Antibody substitutions against the B5 domain of phenylalanine–tRNA ligase

The surface this antibody Fv covers is mostly helical, with leucine and tyrosine side chains set among acidic residues and arginines. It belongs to the B5 domain of the phenylalanine–tRNA ligase beta subunit from Shouchella clausii. All structures and outcomes here are computational predictions about the interface, not measurements.

Target sequence: RSERVIALDLDKMNERIGTNLSIMEVAALMRRLQFPCEKVGSDLHVTVPHRRGDITIPEDLYEEVARLYGYDELPS

Starting antibody: VH: EVTLKESGPALVKPTQTLTLTCTFSGFSSSDSGRNAGWIRQPPGKALEWLANIYYDDDKEYNPSLKNRLTISKDTSKNQVVLTMTNMDPVDTATYYCARLLAILLAVWGQGTMVTVSS VL: DIQMTQSPSSLSASVGDRVTITCLASEDIQDVLAWYQQKPGKAPKLLIYAADKLQSGVPSRFSGSGSGTDYTLTISSLQPEDFATYYCQQRNDAALTFGGGTKVEIK

Structure prediction before any mutation:
């Protein structure tokens, strides 16, 4: 398998990008974008498909969520 | 502030194809904020979701209407376009576009009323 | 598709009353639920997301609760500007679905 699994720390993500999303909302979003995911403890383990080679570390996922949320709506 | 405005015909004849355009204004970045959905509401009735499109061109459709709907975007014009084929009087409704913030329909346009009749 | 059933379909209440609106999902939606307010002739406005999180700028008299299949929107002290129709909406792994709406009218 050439796909990458990234562990997403929800609290870190919310702090980093200024959102207040629940883990299940983020999971629903990831699955609708065809990123399979699984809750593991308090983290979300996201499988990034090969077509998204630009997503390699948790911070890349934070950025993806920020783009889906809309930069103009985030605290600056 | 990003705002949305729907445009399209107010009157459509049965069997015709409806094309609706949602125009985004107020972007500070050309690449962000083009996650959008379309929702309709017949007069005096509940909201019904139609379709979503994401900035990376992922699309979702209401399964009961999927054969009639096409959603697309024109990034150069800051527009999202919905096409609905084979219109029928039961499709008379106010059509809204809304900005998706992650998975939330958080910012809505004013809506545009579309009447389908002979 | 996940069906969302709202109750009641309408209610009458006085300013200052506590109002409770219920939304039942046909299967577990894991708290991925939003509430919207719609005034006549206007577009819906997001009030609550993730079942219990208040959207920015929404008065604290609005609150959401529930889990699994059963969810509730509560207005702790109804104000004149709260007369509107309220919709729940789910977005867990299925097509987006709205409840049928609850119209809140002044008594």
């Amino acid at each position: 398998r050439s796909e990458r699994v990234i562990a997403l720390d929800l609290d870190k993500m919310n702090e980093r990008i200024g959102t207040n999303l629940s883990i299940m909302e983020v999971a629903a979003l990831m699955r609708r974008l065809q990123f399979p995911c699984e809750k593991v403890g308090s983290d979300l383990h996201v499988t990034v498909p090969h077509r998204r080679g630009d997503i390699t570390i948790p911070e890349d996922l934070y950025e993806e969520v920020a783009r889906l949320y809309g930069y103009d709506e985030l605290p600056s | 502030e990003v705002t949305l405005k729907e445009s399209g015909p107010a009157l459509v004849k049965p069997t015709q194809t409806l094309t609706l355009t949602c125009t985004f204004s107020g972007f500070s970045s050309s690449d962000s904020g083009r996650n959008a959905g379309w929702i309709r509401q017949p007069p005096g009735k509940a909201l019904e979701w139609l379709a979503n499109i994401y900035y990376d061109d992922d699309k979702e459709y209401n399964p009961s209407l999927k054969n009639r709907l096409t959603i697309s975007k024109d990034t150069s014009k800051n527009q999202v376009v919905l096409t609905m084929t084979n219109m029928d009087p039961v499709d008379t409704a106010t059509y809204y576009c809304a900005r998706l913030l992650a998975i939330l329909l958080a910012v809505w346009g004013q809506g545009t009323m579309v009447t389908v009749s002979s | 598709d996940i069906q969302m059933t709202q109750s009641p379909s309408s209610l009458s209440a006085s300013v200052g009353d506590r109002v409770t609106i219920t939304c039942l999902a046909s299967e577990d939606i894991q708290d991925v639920l939003a509430w919207y307010q719609q005034k006549p002739g206007k577009a819906p406005k997001l009030l609550i997301y993730a079942a219990d999180k208040l959207q920015s700028g929404v008065p604290s008299r609005f609150s959401g609760s529930g889990s699994g299949t059963d969810y509730t929107l509560t207005i702790s002290s109804l104000q004149p500007e709260d007369f509107a129709t309220y919709y729940c909406q789910q977005r867990n792994d299925a097509a987006l679905t709205f409840g049928g709406g609850t119209k809140v009218e002044i008594k």

Numbering runs sequentially along each chain, without an antibody scheme. Residues marked heavy or light are the antibody's. Each mutant is made from, and compared with, the incumbent, the best design so far.

1. What is expected of light Asp93Ser, in CDR-L3, where the aspartate only grazes target Arg32? Binding is likely impaired, and the starting design stays. The mutant cannot be placed reliably, so contacts offer no explanation, though a negative charge may help near the target's arginines.

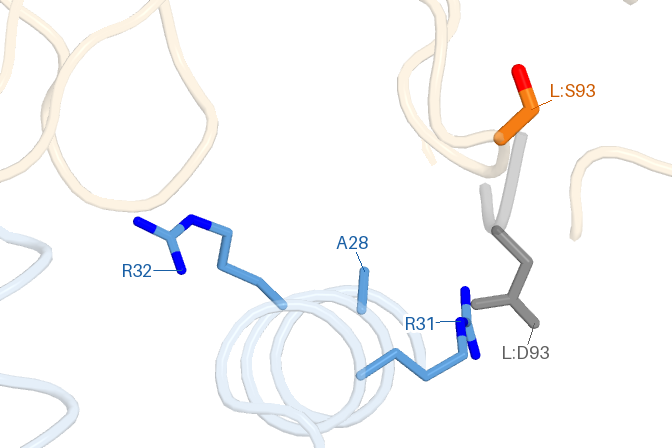
Light Asp93Ser near target Ala28, Arg31 and Arg32, with the old side chain gray, the new one orange and target residues blue. In every panel, a dashed line is a polar contact in that particular model; the text counts only contacts that most of the models share.

2. Does the antibody bind more or less avidly after light Arg91Tyr, which replaces a CDR-L3 arginine pressed against target Arg32? More avidly, the prediction suggests, and this becomes the incumbent. The tyrosine lies against target Glu25 and hydrogen-bonds to it. That bond and relief from charge repulsion probably outweigh contacts lost elsewhere with target Glu25 and Arg32.

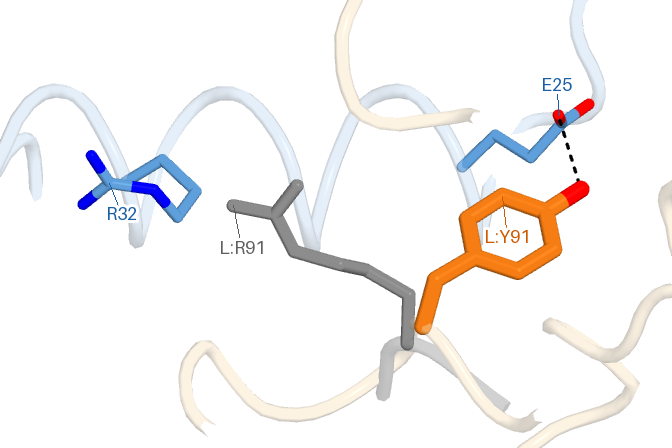
Light Arg91Tyr with target Glu25 and Arg32.

3. Does binding improve with heavy Tyr55Phe, where the CDR-H2 tyrosine hydrogen-bonds to target Glu64 and rests on Arg67 and Leu68? No, predicted binding declines, and tyrosine stays. Phenylalanine preserves the packing but lacks the hydroxyl, so the bond to Glu64 appears to matter.

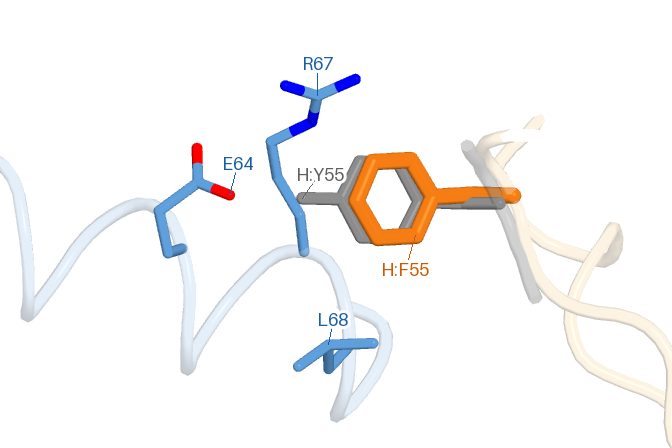
Heavy Tyr55Phe with target Glu64, Arg67 and Leu68.

4. What should follow from heavy Leu101Gln, in CDR-H3, where leucine sits against target Tyr69 and Glu73? Binding is predicted to improve, making this the incumbent. Glutamine keeps both contacts and hydrogen-bonds to each residue, suggesting that its amide satisfies polar groups leucine could only cover.

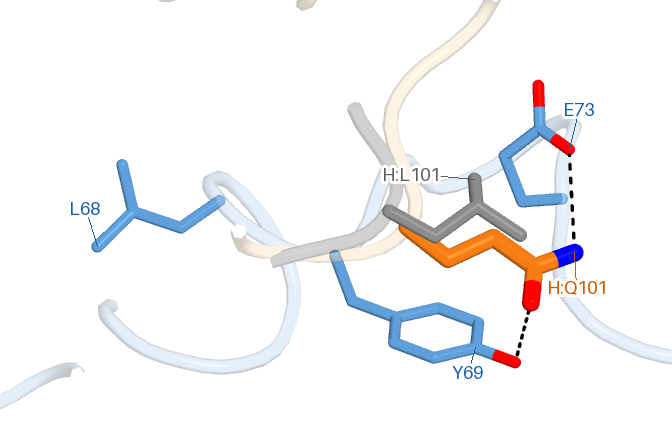
Heavy Leu101Gln with target Leu68, Tyr69 and Glu73.

5. Is binding tighter or looser with heavy Tyr54Trp and light Gln30Arg, whose original residues touch target Leu68 and Met24 respectively? Far looser, by prediction, so neither is kept. The antibody shifts, and heavy Ser28 loses a hydrogen bond to target Asp72. Tryptophan touches target Arg32 as well as Leu68, while arginine stays on Met24 but approaches the positive Arg31. Bulk, repulsion or both could be responsible.

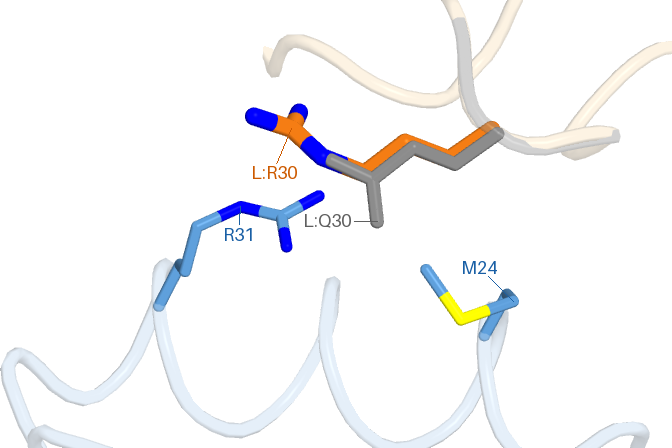
Light Gln30Arg with target Met24 and Arg31.

6. Does heavy Ile103Glu help, given that this CDR-H3 isoleucine nestles against target Ala28 and Arg32? No, computed binding falls sharply, and the incumbent stands. No dependable bound arrangement emerges, but a charged group plausibly makes a poor replacement for nonpolar packing.

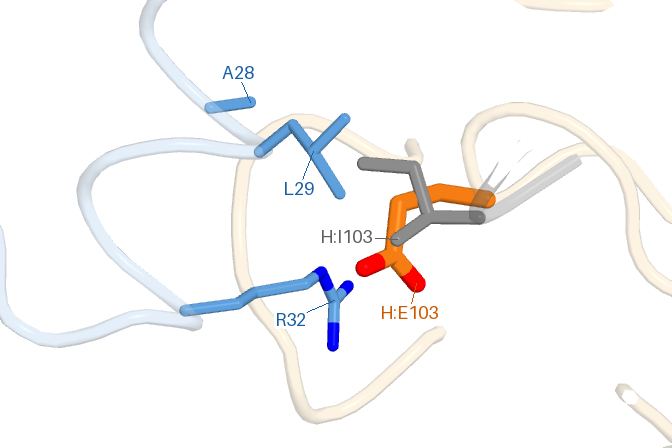
Heavy Ile103Glu laid onto the earlier design's pose, with target Ala28, Leu29 and Arg32.

7. What is the forecast for heavy Arg34Ile with light Lys53Arg, where the CDR-H1 arginine has no lasting target contact and the CDR-L2 lysine touches target Ser22? Binding is expected to improve, and both substitutions carry forward. The isoleucine makes no lasting contact either. Light Arg53 still touches Ser22 and hydrogen-bonds to the target's Asn20 side chain and the backbone of Asn20 and Leu21. Its branched hydrogen-bond donor group may explain the gain, but neither substitution is tested alone.

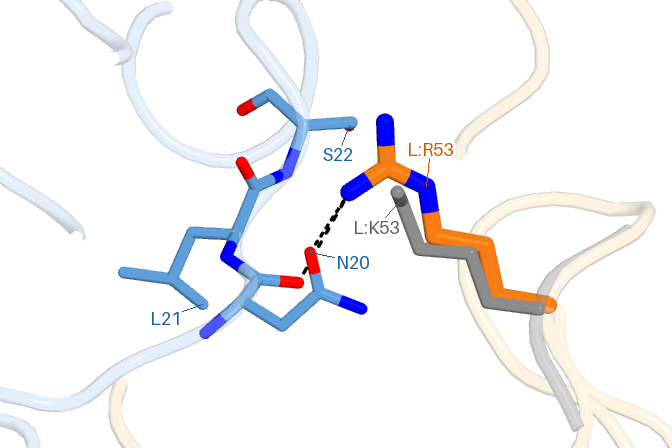
Light Lys53Arg with target Asn20, Leu21 and Ser22.

8. Does the antibody hold more or less avidly after heavy Gln101Asp, which replaces the amide bonded to target Tyr69 and Glu73? Much less avidly in the model, so glutamine remains. Aspartate touches Tyr69 but makes neither hydrogen bond. It is probably too short, and its charge ill suited to Glu73.

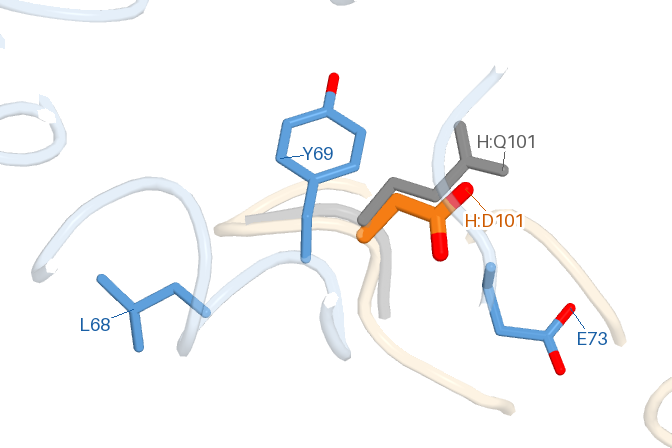
Heavy Gln101Asp with target Leu68, Tyr69 and Glu73.

9. Is binding better with heavy Gln101Leu and light Ala50Glu, replacing the glutamine bonded to target Tyr69 and Glu73 and a CDR-L2 alanine against target Glu25? No, it is predicted to be far worse, and both are dropped. The mutant's placement is uncertain. Leucine cannot supply glutamine's hydrogen bonds, and glutamate may repel Glu25, but their shares of the loss are unknown.

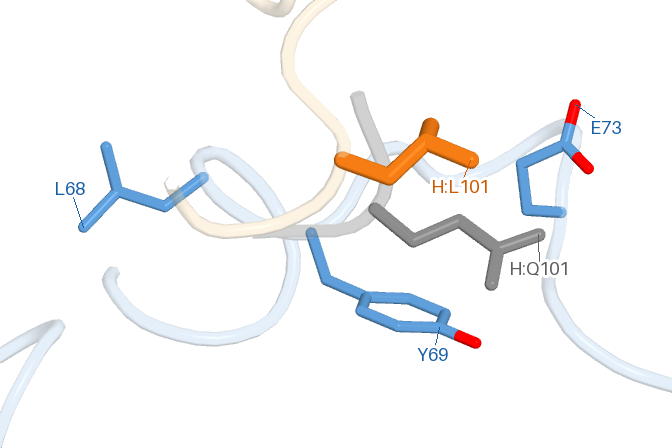
Heavy Gln101Leu with target Leu68, Tyr69 and Glu73.

10. How should light Val32Tyr with light Ala50Asn fare, where the CDR-L1 valine contacts target Met24 and Glu25, and the alanine also meets Glu25? Modelled binding is severely impaired, leaving the incumbent in place. There is no trustworthy structure to inspect. Both replacements are larger, so either might crowd this helix.

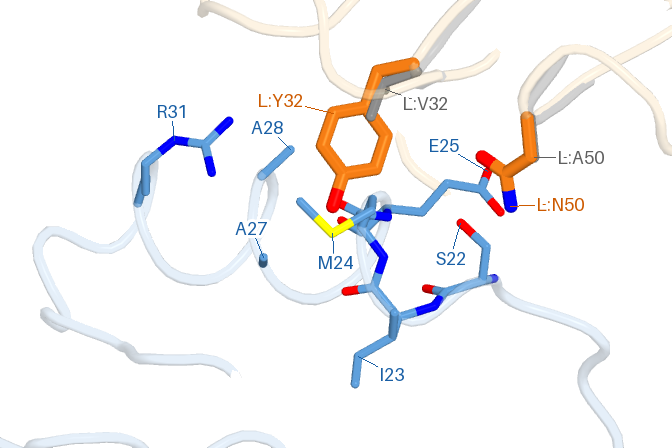
Light Val32Tyr and Ala50Asn laid onto the earlier design's pose, with target residues including Met24, Glu25 and Ala28.

11. Does light Ala94Trp, at a CDR-L3 alanine that just brushes target Arg32, strengthen or weaken binding? Apparently neither: predicted binding is about the same, and alanine stays. Tryptophan finds no consistent target contact, which may be why its bulk adds nothing.

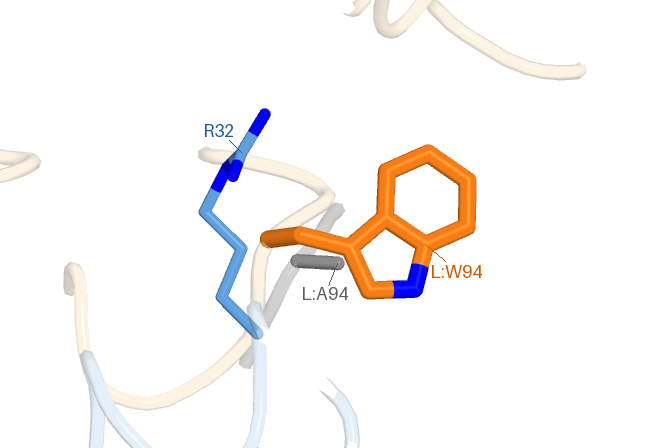
Light Ala94Trp with target Arg32.

12. Is heavy Arg99Phe an improvement, where the CDR-H3 arginine forms a salt bridge with target Glu73? No, computed binding declines, and arginine is retained. Phenylalanine lies along target Gly70, Tyr71 and Asp72, but this packing seemingly cannot repay the lost charge pair.

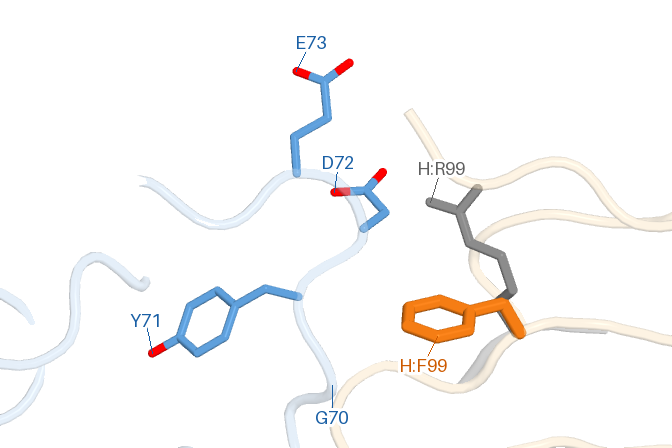
Heavy Arg99Phe with target Gly70, Tyr71, Asp72 and Glu73.

13. What is expected when heavy Tyr55Phe joins heavy Gln101Leu, the tyrosine being bonded to target Glu64 and the glutamine to target Tyr69 and Glu73? Binding is predicted to suffer greatly, and neither is adopted. Both new residues keep the packing but lose the hydrogen bonds. Each is also the poorer option in a single comparison (mutants 3 and 4), so the penalties probably accumulate.

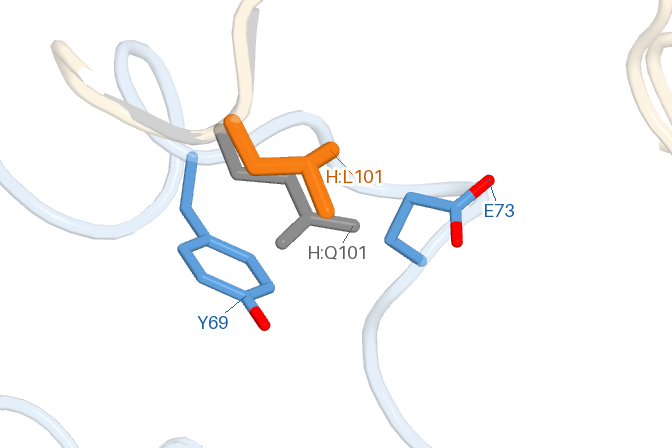
Heavy Gln101Leu with target Tyr69 and Glu73.

14. Is binding more or less avid after heavy Asn35Ser, where the CDR-H1 asparagine touches target Leu68 and hydrogen-bonds to the backbone of Arg67 and Leu68? Less avid, the model suggests, so asparagine stays. Serine hardly reaches Leu68, heavy Tyr54 and Tyr55 lose their packing there, and Tyr55 loses its bond to target Glu64. Asparagine may hold this whole cluster in position.

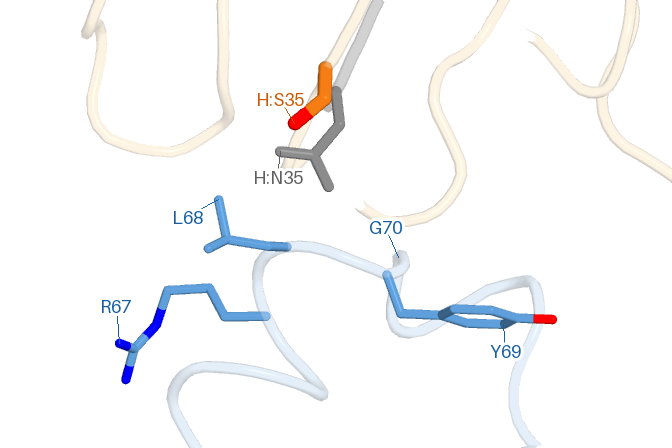
Heavy Asn35Ser with target Arg67, Leu68, Tyr69 and Gly70.

15. Does heavy Ile103Glu improve the present incumbent, whose isoleucine contacts target Ala28, Leu29 and Arg32? No, predicted binding drops steeply, and isoleucine is kept. Glutamate touches Leu29 and forms a salt bridge with Arg32, but no longer meets Ala28. Holding a charge against this partly nonpolar patch probably costs more than the bridge returns.

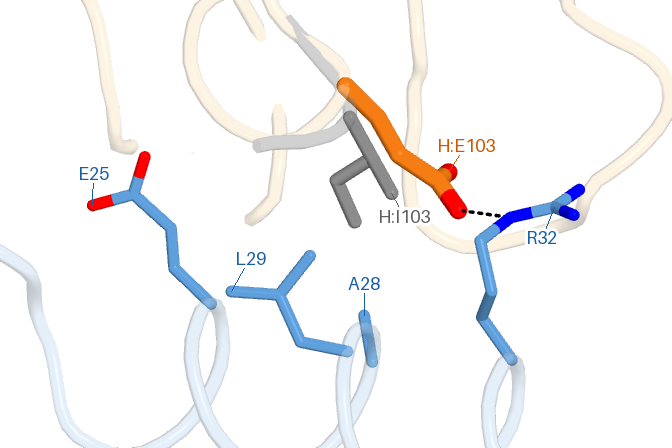
Heavy Ile103Glu with target Glu25, Ala28, Leu29 and Arg32.

The best design overall is mutant 7, carrying heavy Arg34Ile and Leu101Gln with light Arg91Tyr and Lys53Arg. Its predicted binding is far better than the starting antibody's, and its interface is modelled with confidence.

Final antibody: VH: EVTLKESGPALVKPTQTLTLTCTFSGFSSSDSGINAGWIRQPPGKALEWLANIYYDDDKEYNPSLKNRLTISKDTSKNQVVLTMTNMDPVDTATYYCARLQAILLAVWGQGTMVTVSS VL: DIQMTQSPSSLSASVGDRVTITCLASEDIQDVLAWYQQKPGKAPKLLIYAADRLQSGVPSRFSGSGSGTDYTLTISSLQPEDFATYYCQQYNDAALTFGGGTKVEIK

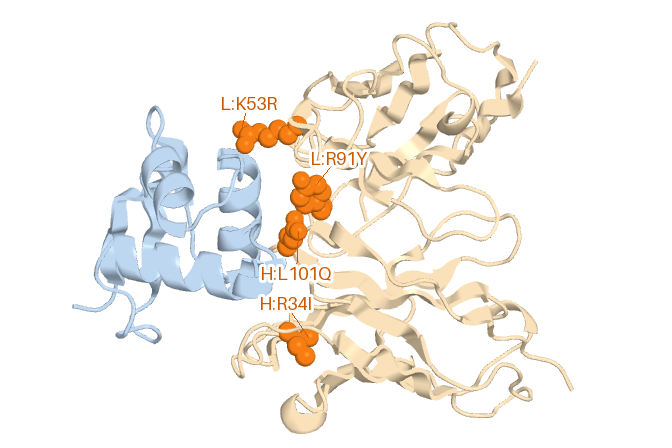
The final complex, with the target pale blue, the antibody pale orange and side chains that differ from the start as orange spheres.

Along the target's stretch from Glu64 to Glu73, the predictions favor packing combined with polar bonds: heavy Tyr55 for Glu64, heavy Asn35 for the backbone of Arg67 and Leu68, heavy Gln101 for Tyr69 and Glu73, and a positive heavy Arg99 for Glu73. Across the rest of the site, they favor nonpolar heavy Ile103 against target Ala28 and Leu29, and a neutral hydrogen-bond donor, light Tyr91, at target Glu25. Heavy Glu60 pairs with target Arg32, and light Asp93 is preferred to serine nearby. Less certainly, since the evidence comes from paired substitutions, they favor light Arg53 at the target's Asn20 loop and small residues at light 32 and 50. They argue against acids at heavy 101 or 103, probably against positive charges beside target Arg31 and Arg32, and against giving up a hydrogen bond or salt bridge for packing alone.